# Redesigning a minibinder against a PqqD family protein

The target was a PqqD family protein from Lachnospiraceae.

Target sequence: MGRKKEKKENYLDYVFMKNPAYAWKEKEDGLVCLIIEWKGFYHWLAQKVFHRPKQSEIAMDALGSFVWKQLDGKRDMHEVAELVKQEFGEKADPVYERLIKFVEIMRDNKFVLLKEERKDA

Starting binder sequence: QTVSFSVGKYVLSLTEKDLDDNLVEFILHLYEKNKDDGSVTYIREAAKGVVDKDEPFQLAFIDFQLGRYFKVFIRYKDGKLKAEFYEIELLNQ

This is the structural model for those sequences.
């Protein structure tokens, strides 16, 4: 059986922050909702001229809401994964794969920003 | 004013609500299908947004537990609401 390469290990040293371009709120049920203006070239022009911004809200599930709150620009993904394990136990398993995939998606959409890459963080 | 579509074992239901002459609010609801009896179980509101009726619009949502990311492209064609999925990663549909 081959071992997983250190890609997970390298990624777990990464530190992410929430992108300040997007607001967020916690709903009464404790779930996080991202507030996002959907922008393209044409929509950018319309928003700038017509003053009515397009706006959407992305609601997260309980696990994603918890992860979002932990992305503070100081915790690395190792620390975040441990917090998720403490909060959700077996419901989060496999926690590292899920966390990495979730954060990769948010990074690709620029909801979170890679603050720094550190091997020794 | 409601469009529903299936993605694997999930059903996404898009509803619209007029806010004024030019603006509409879209709400995307997430359901799971029961394969045994065909019923659907409501999971949660996945996304919502406010858009000008004359412009295409996109909703997206991320679900940690599902490990999935959905995009829905929304537009009107001949006064009829159309919704299409883009860039969907489904691990087993």
């Amino acid at each position: 059986m081959g071992r997983k390469k250190e890609k997970k290990e390298n990624y777990l040293d990464y530190v992410f922050m929430k992108n300040p371009a997007y607001a967020w709120k916690e709903k009464e049920d404790g779930l996080v909702c991202l507030i996002i203006e959907w922008k393209g070239f044409y929509h950018w022009l319309a928003q700038k001229v017509f003053h009515r911004p397009k706006q959407s809200e992305i609601a997260m599930d309980a696990l994603g809401s918890f992860v979002w709150k932990q992305l503070d620009g100081k915790r690395d993904m190792h620390e975040v994964a441990e917090l998720v394990k403490q909060e959700f136990g077996e419901k989060a398993d496999p926690v590292y794969e899920r966390l990495i995939k979730f954060v990769e998606i948010m990074r690709d959409n620029k909801f979170v920003l890679l603050k720094e890459e550190r091997k020794d963080a | 004013q409601t469009v529903s579509f299936s993605v694997g074992k999930y059903v996404l239901s898009l509803t619209e609500k007029d806010l004024d002459d030019n603006l509409v609010e879209f709400i995307l609801h997430l359901y799971e299908k029961n394969k045994d009896d065909g019923s659907v179980t409501y999971i949660r509101e996945a996304a919502k947004g406010v858009v000008d009726k004359d412009e295409p619009f996109q909703l997206a949502f991320i679900d940690f537990q599902l490990g999935r990311y959905f995009k829905v492209f929304i537009r009107y064609k001949d006064g009829k609401l159309k919704a299409e999925f883009y860039e969907i990663e489904l691990l087993n549909q």

All structures and binding effects described here are model predictions, and experiments might show otherwise.

## Trial 1: Gln65Arg

The binder with Gln65Arg was predicted to bind the target more avidly than the starting design. The backbone of this loop residue had hydrogen-bonded to target Asp61, and the glutamine had rested against target Leu63. Arginine kept both contacts and added a hydrogen bond from its backbone to target Arg98, which may explain the gain. This variant became the baseline.

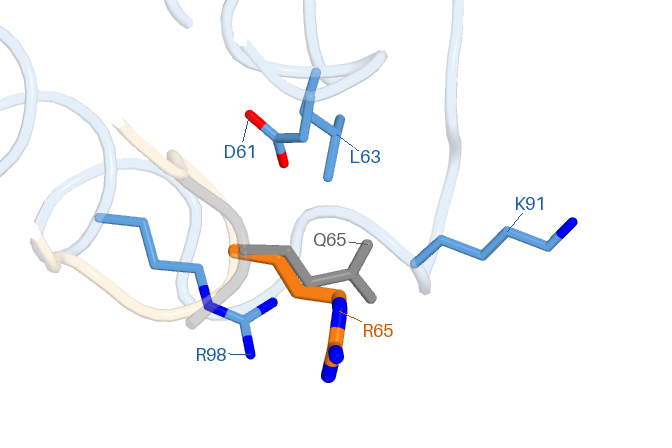
Gln65Arg near target Asp61, Leu63 and Arg98, with the old side chain in gray, the new one in orange and target residues in blue. Here and below, any dashes link polar atoms that lie close in one sampled model; the text counts only contacts that most of the models share.

## Trial 2: Glu84Ala

With Glu84Ala, the binder was expected to bind more tightly. Neither side chain at this position in strand 7 made lasting contact with the target. The benefit was probably indirect: binder Leu90 and Leu91 settled against target Asp108, which also gained a hydrogen bond from the Leu91 backbone. The substitution was carried forward.

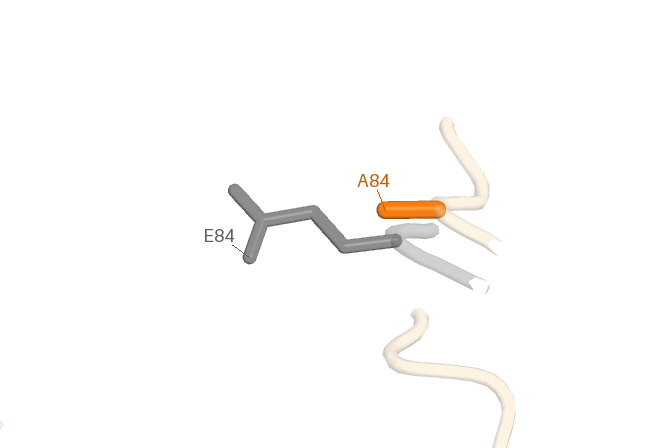
Glu84Ala, with no target residue close enough to be drawn.

## Trial 3: Ala60Met

The modelled complex with the Ala60Met variant held together far less tightly than the baseline. Ala60, in strand 5, had touched target Ile58 and shared a main-chain hydrogen bond with target Ala59. Methionine kept only the Ile58 contact, and the binder shifted, parting its Pro56 from target His51 and its Tyr69 from target Ile58. The longer side chain apparently fitted this arrangement poorly, and alanine was retained.

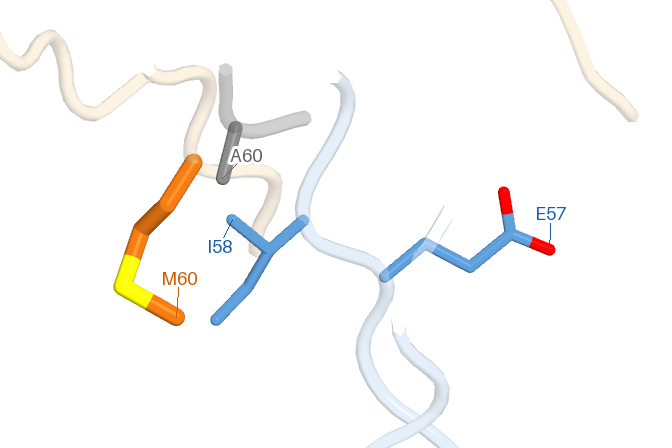
Ala60Met beside target Glu57 and Ile58.

## Trial 4: Ala60Leu and Arg68Glu

The predicted affinity conferred by Ala60Leu and Arg68Glu trailed that of the baseline by a wide margin. Leu60 only grazed target Ile58 and lacked the bond to target Ala59, while position 68, in strand 6, lost a faint contact with target Ile105. The binder moved, pairing the backbones of its Ala46 and Lys48 with target Ala59 and Glu57 but lifting its Ile62 off target Ile58. Neither substitution could be blamed separately, and both were dropped.

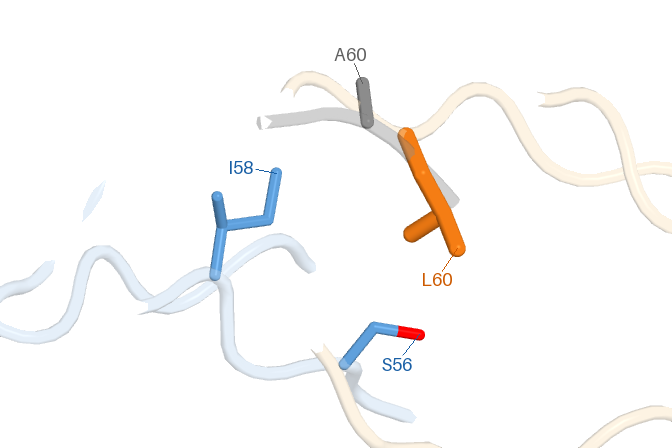
Ala60Leu near target Ser56 and Ile58, with the old binder laid onto the new pose.

## Trial 5: Ala60Glu

The binder with Ala60Glu was predicted to bind less avidly than the baseline. Glutamate preserved both the contact with target Ile58 and the main-chain bond to target Ala59, so the contacts did not explain the decline. Placing a carboxylate beside a nonpolar side chain may have carried a desolvation cost. The baseline stood.

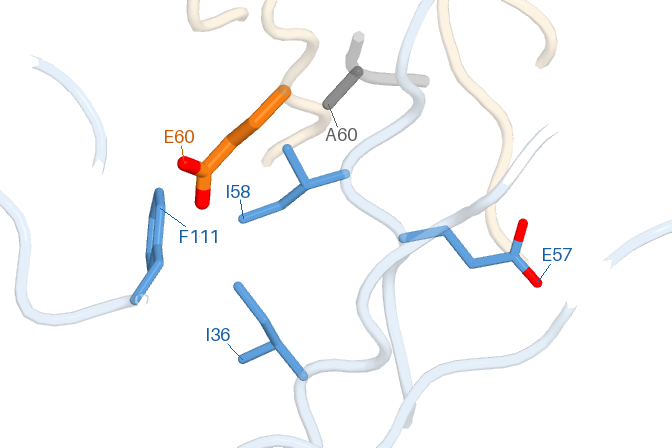
Ala60Glu among target Ile36, Glu57, Ile58 and Phe111.

## Trial 6: Pro56Lys and Arg65Lys

With Pro56Lys and Arg65Lys, the binder was expected to bind far less tightly. Pro56, in a loop, had leaned on target His51, whereas Lys56 found no steady partner. Lys65 kept the backbone hydrogen bonds to target Asp61 and Arg98 and touched target Leu63, but binder Leu91 lost its bond to target Asp108. Losing proline's rigidity may have contributed, although the two effects could not be separated. Neither substitution was kept.

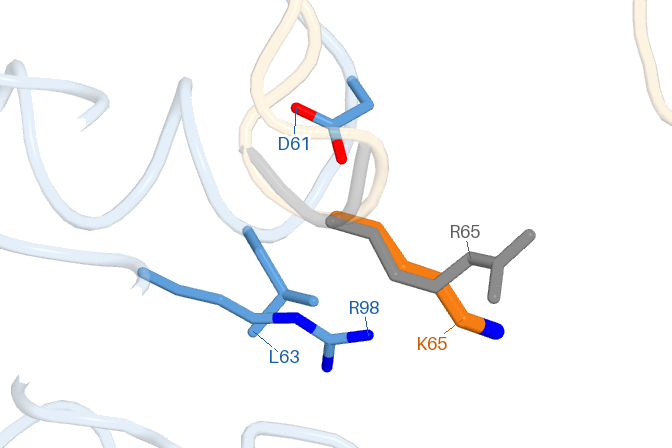
Arg65Lys near target Asp61, Leu63 and Arg98.

## Trial 7: Phe64Leu and Arg65Lys

The complex with the Phe64Leu and Arg65Lys variant was computed to be far weaker than the baseline. In the binder's loop, Phe64 had nestled among target Leu63, Gly64, Val67, Arg98, Leu99 and Phe102, all in helices. The variant could not be placed reliably, so its contacts were unknown. Leucine may fill this largely nonpolar pocket less fully than an aromatic ring, but Lys65 could also have been responsible. The pair was discarded.

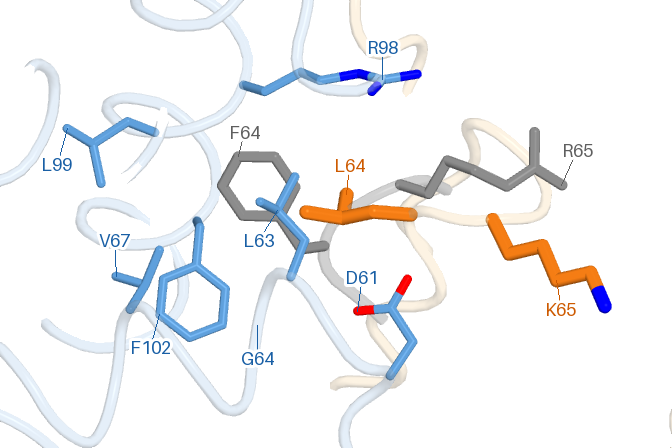
Phe64Leu and Arg65Lys with target Asp61, Leu63, Val67, Arg98, Leu99 and Phe102.

## Trial 8: Arg44Val and Arg65Lys

The predicted affinity conferred by Arg44Val and Arg65Lys fell far below that of the baseline. Arg44, in strand 4, had lain against target Asp61, an acidic neighbour suited to a long, positive side chain. No dependable bound structure emerged to show what valine did there. Arg65Lys had now appeared in three unfavorable pairs but never alone, leaving its share uncertain. Both arginines stayed.

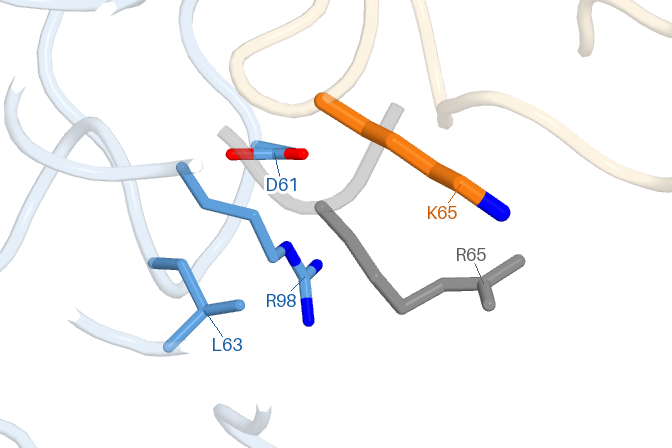
Arg65Lys beside target Asp61, Leu63 and Arg98.

## Trial 9: Ile27Thr

The binder with Ile27Thr was predicted to bind less avidly than the baseline. Position 27, in strand 3, had no stable target contact before or after, yet the binder shifted. Its Arg44 gained a hydrogen bond to the backbone of target Ala59, but its Ala60 let go of target Ile58 and Ala59, and its Glu45 approached the like-charged target Glu57. A smaller, polar residue may have disturbed the binder's own packing. Isoleucine was retained.

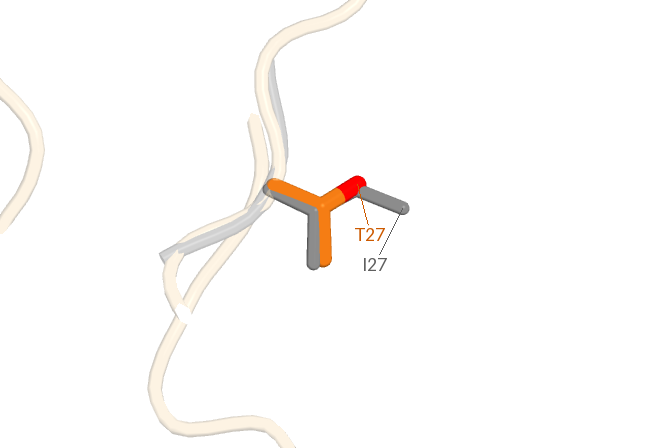
Ile27Thr, with the old binder laid onto the new pose and no target residue within drawing range.

## Trial 10: Ala60Met and Leu91Lys

With Ala60Met and Leu91Lys, the binder was expected to bind more tightly. Met60 gave up the main-chain bond to target Ala59 but reached target Asn109 and Phe111 as well as Ile58. Lys91, in a loop, lost leucine's hold on target Asp108. The binder repositioned, losing several contacts but pairing the backbones of its Ala46 and Lys48 with target Ala59 and Glu57.

Ala60Met alone had fared badly on the same baseline, so its effect depended on position 91. Releasing target Asp108 may have freed the binder to accommodate methionine, although Leu91Lys was never tried alone. The double variant became the baseline.

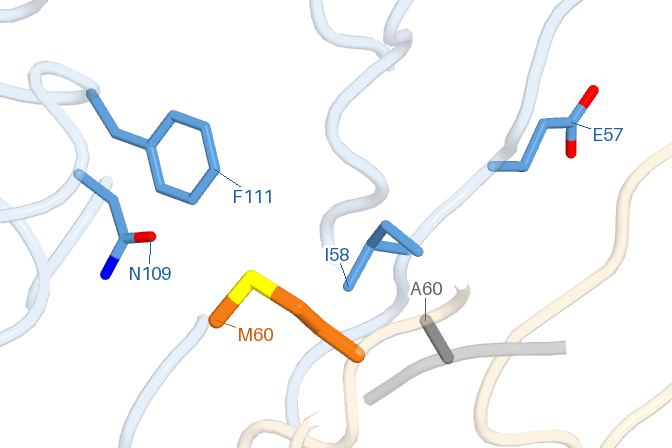
Ala60Met with target Glu57, Ile58, Asn109 and Phe111.

## Trial 11: Ile62Leu

The modelled complex with the Ile62Leu variant held together far less tightly than the new baseline. Ile62, in strand 5, had fitted against target Ile58, Met60 and Met106, whereas leucine touched only target Phe102. Because these side chains are hydrophobic isomers, the loss probably reflected shape, with isoleucine's branch near the backbone suiting the site. The substitution was rejected.

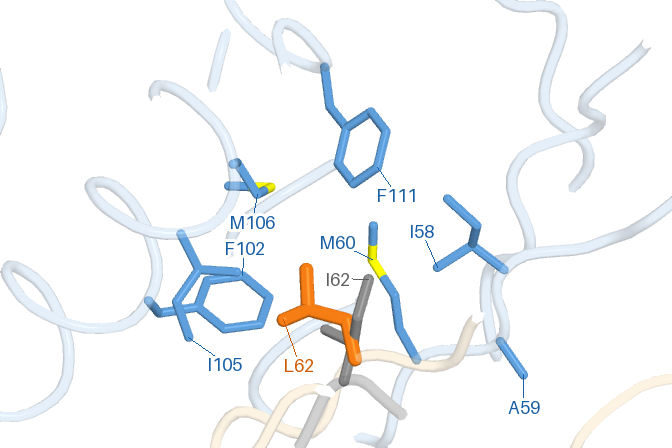
Ile62Leu among target Ile58, Met60, Phe102 and Met106.

## Trial 12: Ile62Leu and Phe73Tyr

The computed affinity conferred by Ile62Leu and Phe73Tyr lagged far behind that of the baseline. Phe73, in strand 6, had made no persistent target contact, and the variant's placement was too uncertain to interpret. Ile62Leu had already been damaging alone, and the tyrosine evidently did not rescue it. Neither was adopted.

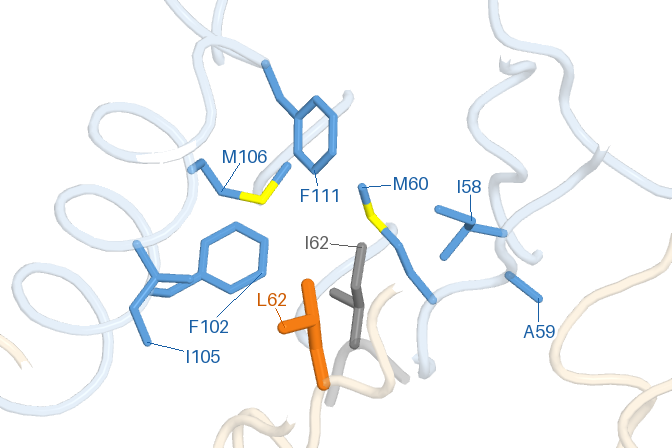
Ile62Leu near target Ile58, Met60, Phe102, Ile105, Met106 and Phe111.

## Trial 13: Phe5Val and Phe85Ser

The binder with Phe5Val and Phe85Ser was predicted to bind far less avidly than the baseline. These positions, in strands 1 and 7, had no steady target contact in either design. Nevertheless, binder Met60 and Ile62 both left target Ile58, and Ile62 moved onto target Phe102 and Ile105. A new salt bridge between binder Asp52 and target Lys54 did not compensate. Removing one or both rings may have distorted the binder's sheet, and both phenylalanines were kept.

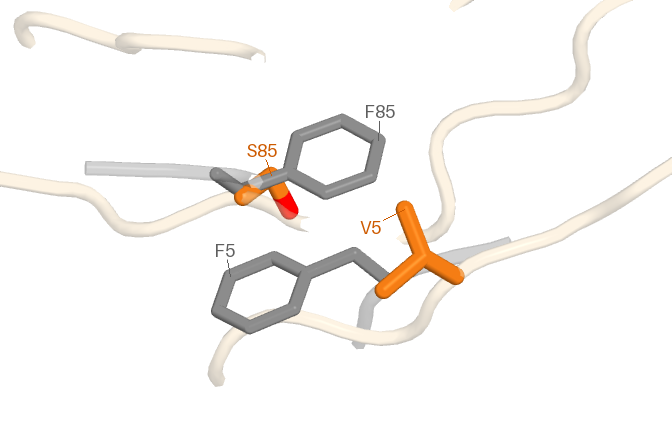
Phe5Val and Phe85Ser, with the old binder laid onto the new pose and no target residue near enough to show.

## Trial 14: Gln58Leu

With Gln58Leu, the binder was expected to bind far less tightly. Gln58, in strand 5, had merely brushed target Ser56, and leucine lost even that. So slight a contact hardly explained the outcome, but the binder also shifted, separating its Met60 from target Asn109 and its Ile62 from target Met60. That rearrangement was the likelier cause. Glutamine remained.

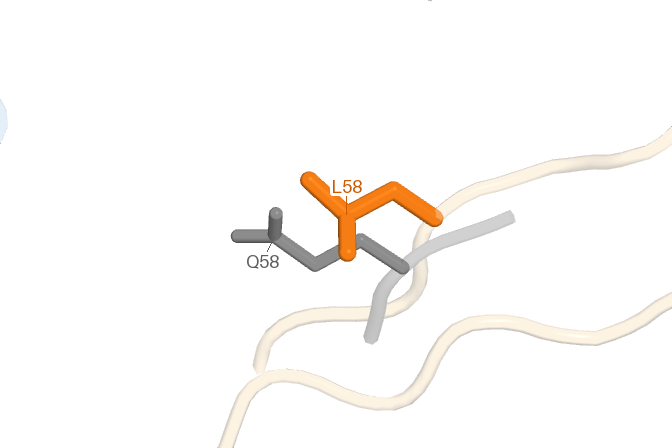
Gln58Leu, with no target residue close enough to appear.

## Trial 15: Lys48Asn and Phe64Pro

The complex with the Lys48Asn and Phe64Pro variant was computed to be far weaker than the baseline. Lys48, in strand 4, had paired with target Glu57, while Phe64 had filled the helical pocket and hydrogen-bonded through its backbone to target Asp61. Proline offers neither an aromatic ring nor a backbone amide hydrogen, making it a plausible cause. Without a trustworthy bound structure or either single variant, this remained an inference. Both substitutions were dropped.

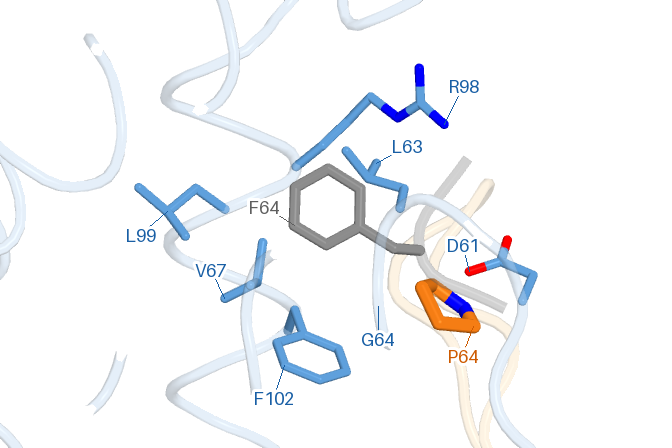
Phe64Pro with target Asp61, Leu63, Val67, Arg98, Leu99 and Phe102.

## Trial 16: Val3Leu

The predicted affinity conferred by Val3Leu trailed that of the baseline. Neither residue at this position in strand 1 engaged the target steadily, and the contacts offered no explanation. Valine was kept.

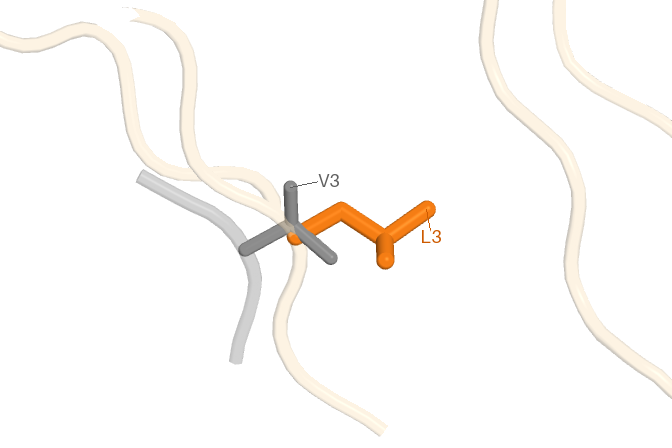
Val3Leu, with no target residue within drawing range.

## What the target wants from a binder

The best design came from trial 10 and carried Ala60Met, Gln65Arg, Glu84Ala and Leu91Lys. It was predicted to bind far more tightly than the starting design, and its interface was modelled with confidence.

Final binder sequence: QTVSFSVGKYVLSLTEKDLDDNLVEFILHLYEKNKDDGSVTYIREAAKGVVDKDEPFQLMFIDFRLGRYFKVFIRYKDGKLKAAFYEIELKNQ

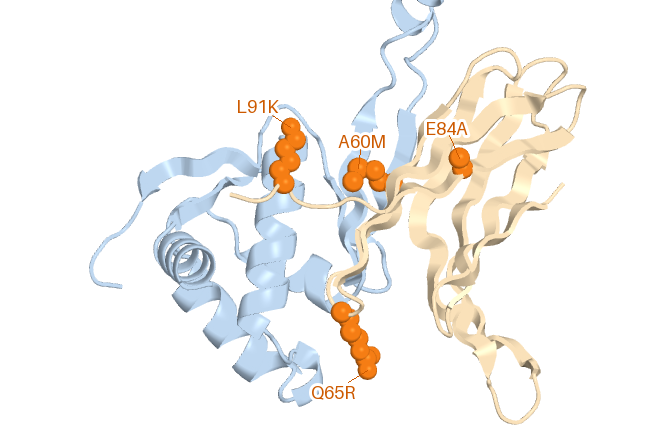
The whole final complex, with the target in pale blue, the binder in pale orange and the side chains that differ from the start as orange spheres.

The predictions favored a hydrophobic centre of well-matched shapes: binder Phe64 in the pocket between the target's helices, Ile62 against target Ile58, Met60 and Met106, and, when accompanied by Lys91, binder Met60 reaching target Phe111. Backbone hydrogen bonds flanked this centre. Binder Ala46 and Lys48 paired with a target strand, and the loop at positions 64 and 65 held target Asp61, with arginine preferred over glutamine at 65.

The predictions argued against leucine at binder positions 58 and 62, glutamate at 60, and methionine at 60 on its own. Replacing binder Phe64 or Arg65 also fared poorly, though only paired substitutions tested this. Away from the interface, alanine was favored over glutamate at 84, but the changes to hydrophobic strand residues (Val3, Ile27, and Phe5 with Phe85) all lowered predicted affinity, suggesting that these are best left intact.